The binder, a nanobody, covered a patch of strands and loops on an archaeal mannose-1-phosphate guanylyltransferase, RfbM. Its CDR3 paired with a strand near the target's C-terminus and reached into an aromatic, largely nonpolar surface alongside, while its framework rested on neighboring loops.

Target sequence: MSLVRRDSEVGREQAAGARKTYIQWLIDRRDGAPNFELRKFTLEPGGEIPAHLHPDIEHEQYVLRGEYTITLDGKPYKVGPGTAIFIPANTVHSYRNDGDEPAEFLCIIPRREKYGVVWVEEERGSR

Starting nanobody: QVQLVESGGGLVQPGGSLRLSCAASGFTIGDASMTWVRQAPGKGPEWIATILDSGRTNYADSTKGRFTISRDNAKNTLYLQMTSLKPEDTALYYCARVDISPDILSGKEYRGPGTQVTVSS

Predicted starting complex, target first:
Amino acid sequence: MSLVRRDSEVGREQAAGARKTYIQWLIDRRDGAPNFELRKFTLEPGGEIPAHLHPDIEHEQYVLRGEYTITLDGKPYKVGPGTAIFIPANTVHSYRNDGDEPAEFLCIIPRREKYGVVWVEEERGSR
Amino acid sequence: QVQLVESGGGLVQPGGSLRLSCAASGFTIGDASMTWVRQAPGKGPEWIATILDSGRTNYADSTKGRFTISRDNAKNTLYLQMTSLKPEDTALYYCARVDISPDILSGKEYRGPGTQVTVSS
Repeated sequence: MSLVRRDSEVGREQAAGARKTYIQWLIDRRDGAPNFELRKFTLEPGGEIPAHLHPDIEHEQYVLRGEYTITLDGKPYKVGPGTAIFIPANTVHSYRNDGDEPAEFLCIIPRREKYGVVWVEEERGSR
Repeated sequence: QVQLVESGGGLVQPGGSLRLSCAASGFTIGDASMTWVRQAPGKGPEWIATILDSGRTNYADSTKGRFTISRDNAKNTLYLQMTSLKPEDTALYYCARVDISPDILSGKEYRGPGTQVTVSS
């Protein structure tokens, strides 16, 4: 069944494994999406998603608002609105908003029964 | 408790070979997907290779054809065979277990402390 809604109608959750970073699942499997899930991330000032990789999914991302640094396989890129980002499977990636304004980006992932994650930053999962 | 301990690093001349080992305890290595990652001084972490629980392998372009990931389920050990080593391969190498994450960002870090590989003449 088709669906149209505003992102303000979608609950905002803290992104697991991240700091000052929030996710909205704009369209996902609960809506009947069979192949892709569309998510919106908000990186508040000081927000961070530590370095990690996924062996079984890629990401397609598009920056909506603000600026942040994405690091891909150790190379940092400062990105802003209108930037498209492709992250292949197994690419180490991390995100950091060192600014004083929120940043927002869309993220599309393929739908999978289960996802793999490898955290590569020492501070993640030390406990 | 899950533990991973790497060994086999050291100083090697360019063109040389090393085999790194990652001994696992607290889980059965053949039931998990496993990864090698390296970190050179002043650089971010770089993925090297993954072996999936199915046995399928994937390699980073930077090391393809030179590095081979494998495992010995009887010894509960993961390996990285490294050949044709170059100075740019100098890094701390560590193994990690791929965790299952229903929301792709949850999960725990399972990595070892790493073993140093230094390629220098």

All structures and binding outcomes here are computed predictions, not measurements. Numbering is sequential along each chain and follows no antibody scheme.

## Variant 1

The first variant combined Thr35→Trp/Asp103→Trp/Leu105→Ile/Gly107→Tyr. The binder's Thr35 lay against target Val118, Asp103 grazed Ala16 and Trp25, Leu105 contacted Phe41, His52 and Trp119, and Gly107 made a backbone hydrogen bond to Trp119. What the set did, basically, was reduce predicted binding. No reliable pose emerged; three new aromatic side chains may have crowded the interface.

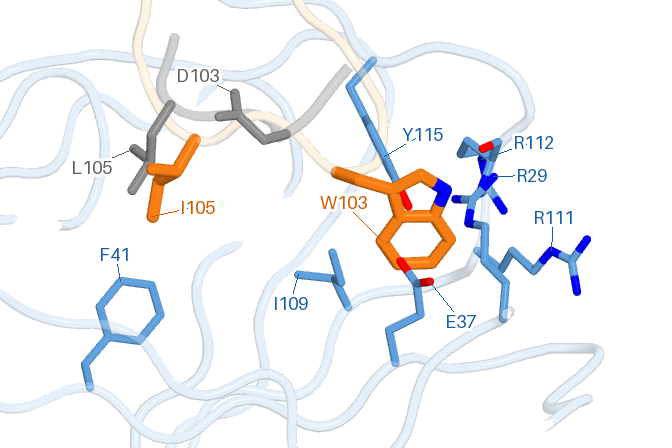
Leu105→Ile and Asp103→Trp are overlaid on the earlier pose, with old side chains gray, new ones orange, and target residues, including Phe41, Ile109 and Tyr115, blue. In every panel, a dashed line is a polar contact in that particular model; the text follows the consensus of the predictions, so the two can differ.

## Variant 2

Thr50→Ile replaced a CDR2 residue hydrogen-bonded to target Asn90. Modeling suggested essentially unchanged binding. The isoleucine leaned on target Pro55 instead, perhaps an even trade of polar for nonpolar contact, and was not kept.

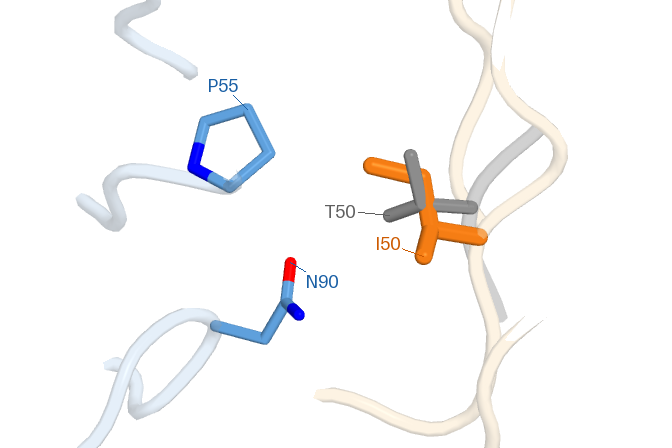
Thr50→Ile is shown beside target Pro55 and Asn90.

## Variant 3

Ile104→Pro altered a CDR3 residue lying against target His54, Ile57, Ile109 and Tyr115. Introducing it gave a large improvement in predicted binding, making this the best design so far. Proline exchanged His54 for Trp25 and kept the other contacts, while binder Ile100 gained Tyr115. Its compact ring probably suited the aromatic surface and stiffened the loop.

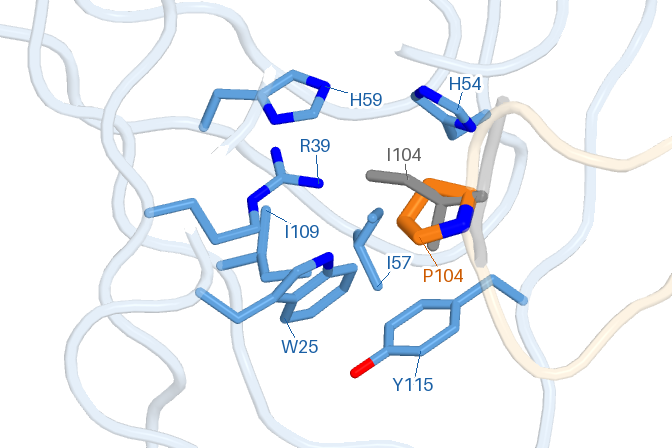
Ile104→Pro is shown among target Trp25, His54, Ile57, Ile109 and Tyr115.

## Variant 4

Arg97→Asp/Ser101→Thr changed two CDR3 residues: Arg97 skimmed target Val117 and Val118, and Ser101 paired backbone to backbone with Tyr115. The predicted interaction suffered badly, and the binder could not be placed with confidence. Either the charge reversal or the added branching might have disturbed the loop.

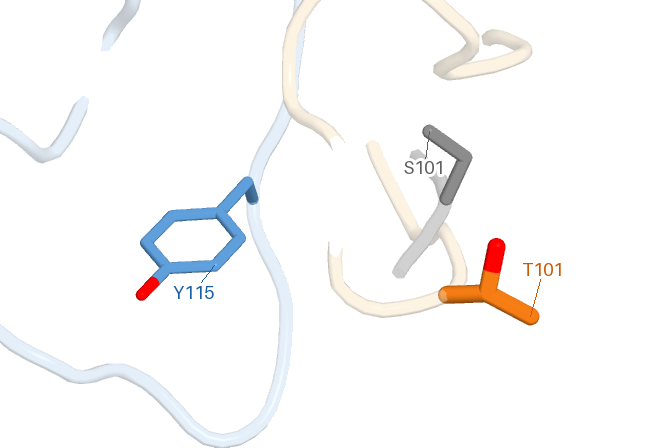
Ser101→Thr is shown next to target Tyr115.

## Variant 5

Next came Asp99→Ala/Glu109→Thr in CDR3, where Asp99 shared a backbone hydrogen bond with target Val117 and Glu109 rested on Trp119. The pair boosted predicted binding greatly and joined Pro104 in the best design so far. Ala99 preserved the backbone bond, while Thr109 contacted Val118 and Trp119 and hydrogen-bonded to the latter's backbone. Shedding two carboxylates beside nonpolar residues plausibly helped, although binder Pro104 lost Ile57 and Ile109, and Ile100 lost Tyr115.

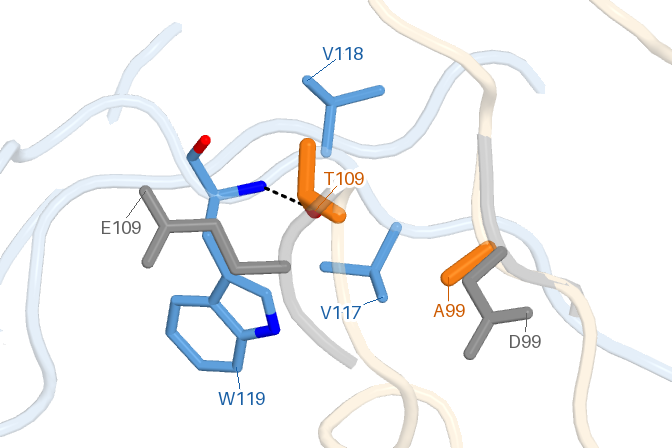
Glu109→Thr and Asp99→Ala are shown along target Val117, Val118 and Trp119.

## Variant 6

Ile100→Val/Ser106→Ala trimmed two CDR3 side chains, the first touching target Lys114, the second just reaching Ala16 and Val117. The calculation suggested about the same binding, and neither was retained. Contacts were unchanged, so the missing methyl and hydroxyl probably contributed little.

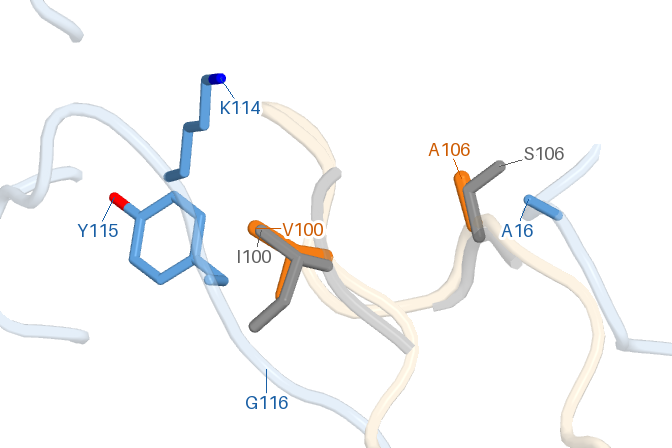
Ile100→Val and Ser106→Ala are shown with target Ala16, Lys114, Tyr115 and Gly116.

## Variant 7

Gly30→Ser/Asn58→Thr/Asp103→Asn/Pro104→Gly spanned all three CDRs. Gly30 had no consistent partner, Asn58 brushed target Asn90, Asp103 grazed Ala16 and Tyr115, and Pro104 sat against Trp25 and Tyr115. Together they brought a steep decline in predicted binding. Asn103 gained Trp25 and a backbone hydrogen bond to Arg39, but Gly104 made only glancing contacts and binder Leu105 lost Ala16. Removing the proline ring is a likely cause, though it was not isolated.

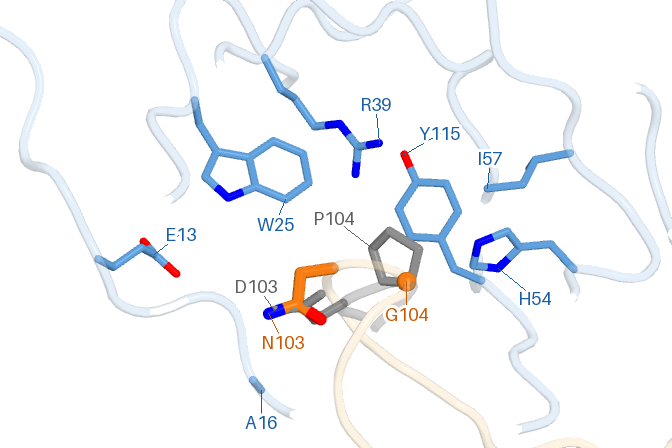
Pro104→Gly and Asp103→Asn are shown near target Trp25, Arg39, His54 and Tyr115.

## Variant 8

Ile100→Glu/Asp103→Tyr/Pro104→Glu/Leu105→Phe reworked CDR3. Ile100 had touched target Lys114, Asp103 had skirted Ala16 and Tyr115, and Pro104 and Leu105 had covered the aromatic surface. The modeled interaction suffered severely. Glu104 formed a salt bridge with target Arg39 and Phe105 added Ile49, but Glu100 and Tyr103 hardly engaged. Binder Tyr94 and Gly107 lost their hydrogen bonds to Val120 and Trp119, suggesting that the bulkier loop seated poorly.

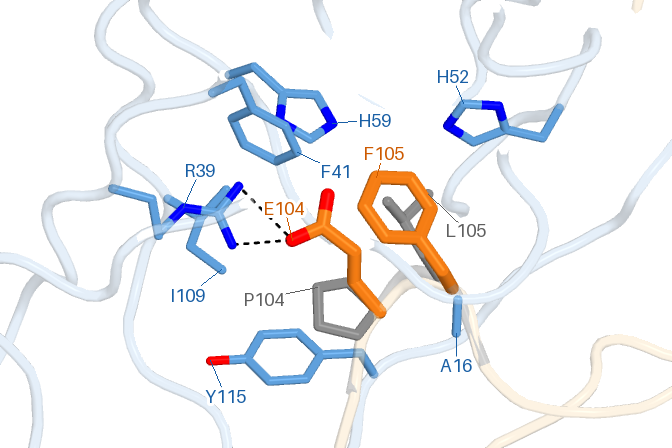
Leu105→Phe and Pro104→Glu are shown with target Arg39, Phe41, His52 and Tyr115.

## Variant 9

Val98→Thr/Ala99→Trp fell where CDR3 met the target strand, with Val98 against Pro55, Gly116 and Val118, and Ala99 bonded to Val117. Their effect was to cut predicted binding sharply. Thr98 traded Pro55 for Val117, Trp99 lost the backbone pairing, and binder Tyr94 lost its hydrogen bond. The large indole may have pried the strands apart, despite a new salt bridge from binder Asp53 to target Lys114.

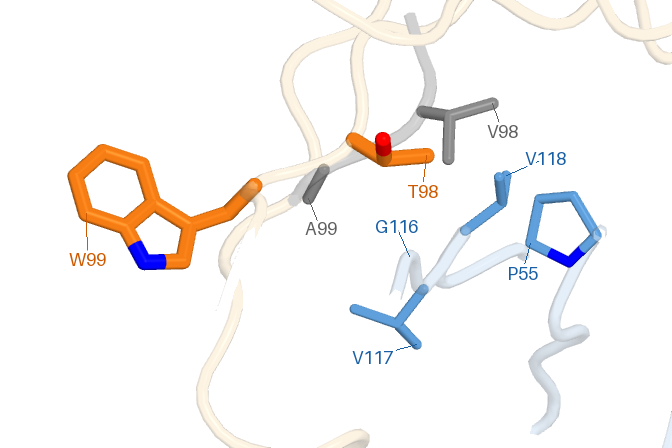
Val98→Thr and Ala99→Trp are shown against target Pro55, Gly116, Val117 and Val118.

## Variant 10

Leu52→Tyr enlarged a CDR2 residue that scarcely reached target Pro55. The prediction pointed to much the same binding, so leucine stayed. Tyrosine lay on Pro55 and hydrogen-bonded to its backbone and to Asn90; these added contacts do not explain the flat result.

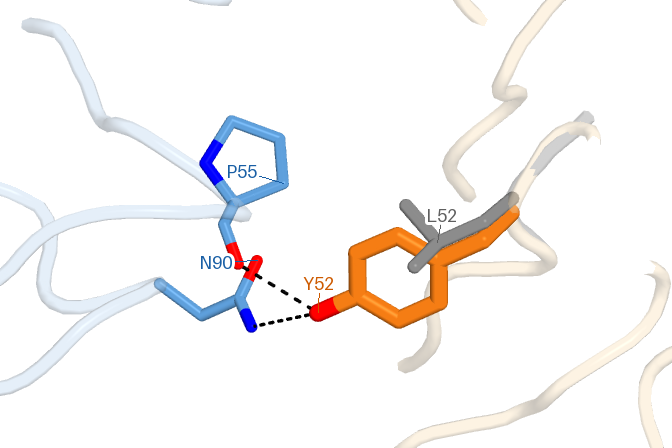
Leu52→Tyr is shown beside target Pro55 and Asn90.

## Variant 11

Pro104→Glu, now alone, replaced the ring resting on target Trp25 and Tyr115. With it came a decline in predicted binding. Glutamate formed a salt bridge with Arg39 and touched His54, Ile57 and Tyr115, while binder Tyr94 lost its hydrogen bond. The charge pair apparently could not repay the loss of a rigid, nonpolar ring.

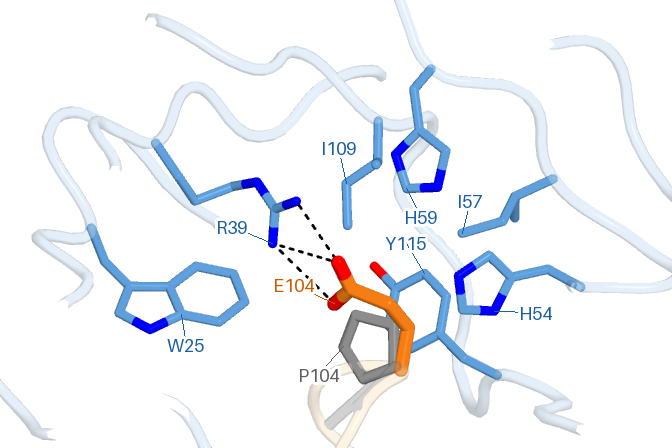
Pro104→Glu is shown among target Trp25, Arg39, His54, Ile57 and Tyr115.

## Variant 12

Val98→Ile/Gly107→Met enlarged both the valine nestled against target Pro55, Gly116 and Val118 and the glycine bonded to Trp119. The predicted interaction suffered heavily. Without a trustworthy pose the reason is uncertain, but either site may lack room, or the loop may need glycine's backbone freedom.

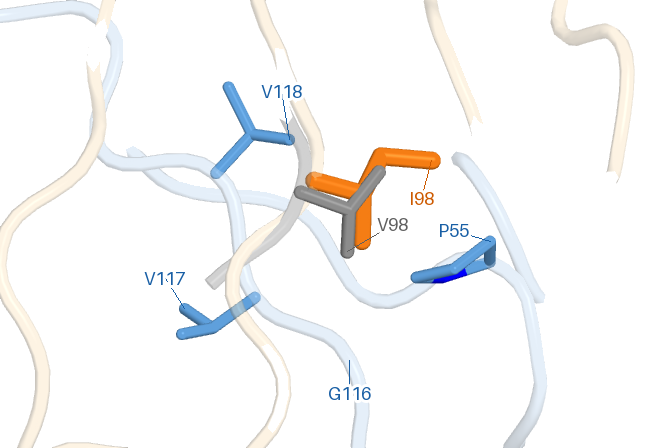
Val98→Ile is shown with target Pro55, Gly116, Val117 and Val118.

## Variant 13

Leu105→Ile reshaped the CDR3 side chain contacting target Ala16, Phe41, His52 and Trp119. This swap reduced predicted binding. Isoleucine kept Phe41 and Trp119 and picked up Ala15, but lost Ala16 and His52. Branching nearer the backbone probably fitted this pocket less well.

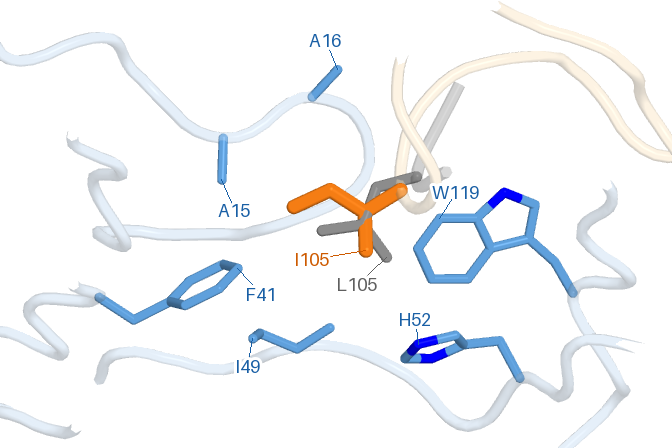
Leu105→Ile is shown among target Ala15, Ala16, Phe41, His52 and Trp119.

## Variant 14

Ala96→Val/Asp103→Met changed two lightly engaged CDR3 residues, the first near target Val118, the second near Ala16 and Tyr115. Modeling suggested poorer binding. Val96 pressed on Val118 and Met103 on Trp25, but binder Tyr94 lost its bond to Val120. The extra bulk may have shifted the binder.

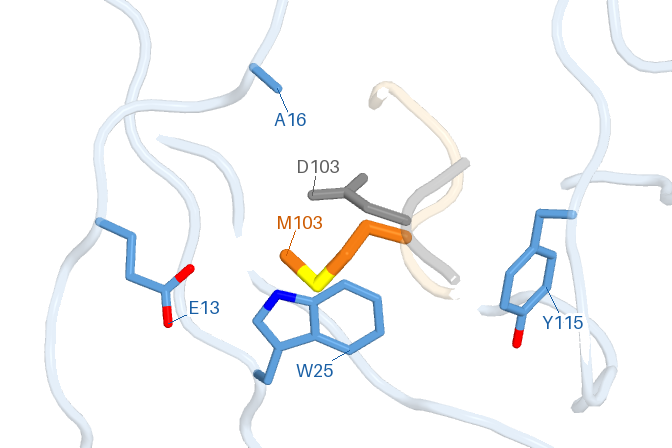
Asp103→Met is shown near target Glu13, Ala16, Trp25 and Tyr115.

## Variant 15

Thr50→Ser shortened a CDR2 residue that by now only brushed target Pro55 and Asn90. Introducing it produced no real shift in predicted binding, and threonine stayed. Serine made the same faint contacts. Binder Arg111 gained a salt bridge to target Glu121 while Tyr94 lost its hydrogen bond, so that loss did not always accompany a decline.

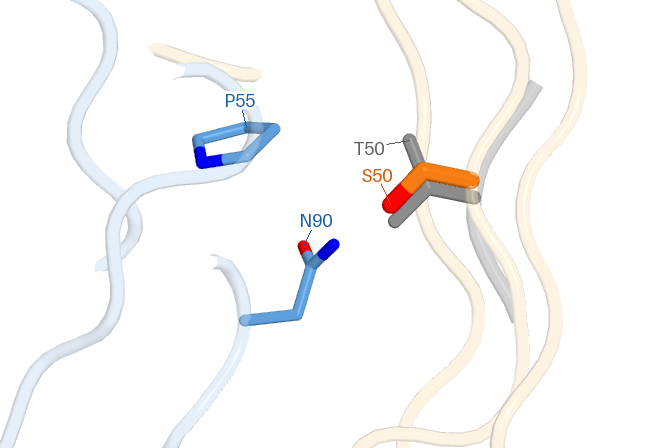
Thr50→Ser is shown beside target Pro55 and Asn90.

## Variant 16

Leu52→Phe/Pro102→Asp/Ser106→Ala/Lys108→Pro altered the edges of the interface. Leu52 grazed target Pro55, Pro102 skimmed Glu113 through Tyr115, Ser106 brushed Ala16 and Val117, and Lys108 had no lasting contact. The predicted interaction benefited, and all four were kept. Phe52 settled on Pro55, Asp102 formed a salt bridge with Lys114, and Ala106 and Pro108 made only light contact. Binder Leu105 gained Ile49, while Thr109 lost its hydrogen bond. Aromatic packing, charge pairing and loop stiffening could each have contributed.

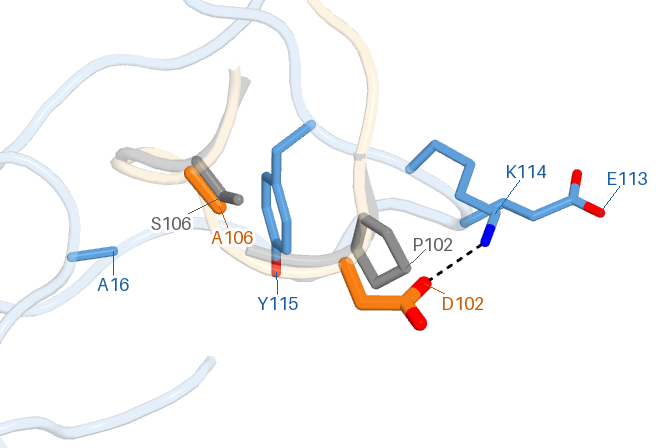
Pro102→Asp and Ser106→Ala are shown with target Ala16, Glu113, Lys114 and Tyr115.

## What the target favors

The best design overall combined the mutations of variants 3, 5 and 16. Its interface was modeled with confidence, and its predicted binding was far better than the start's.

Final nanobody: QVQLVESGGGLVQPGGSLRLSCAASGFTIGDASMTWVRQAPGKGPEWIATIFDSGRTNYADSTKGRFTISRDNAKNTLYLQMTSLKPEDTALYYCARVAISDDPLAGPTYRGPGTQVTVSS

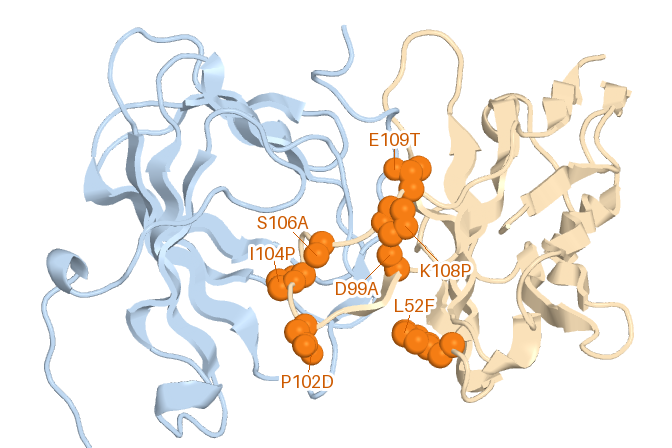
The final complex is shown with the target pale blue, the binder pale orange and side chains differing from the start as orange spheres.

The predictions favor a CDR3 whose backbone at positions 99, 101 and 107 hydrogen-bonds to target Val117, Tyr115 and Trp119. Binder Thr35 and Val98 support it on target Val118, with Val37, Pro45 and Tyr94 on Val120, and Trp47 on Leu53 and Asn90.

The clearest side-chain preferences are proline at 104, against target Trp25 and Tyr115, and leucine at 105, among Phe41, His52 and Trp119. Small, uncharged residues at 99 and 109 were favored as a pair. Phenylalanine at 52 and aspartate at 102 were favored only within a larger set, and position 50 was tolerant.

The predictions argue against glutamate at 104 and isoleucine at 105 and, from combined mutations only, against glycine at 104 or added bulk at 98, 99 and 107. Above all, they favor compact side chains that fit the nonpolar surface while leaving the backbone pairing intact.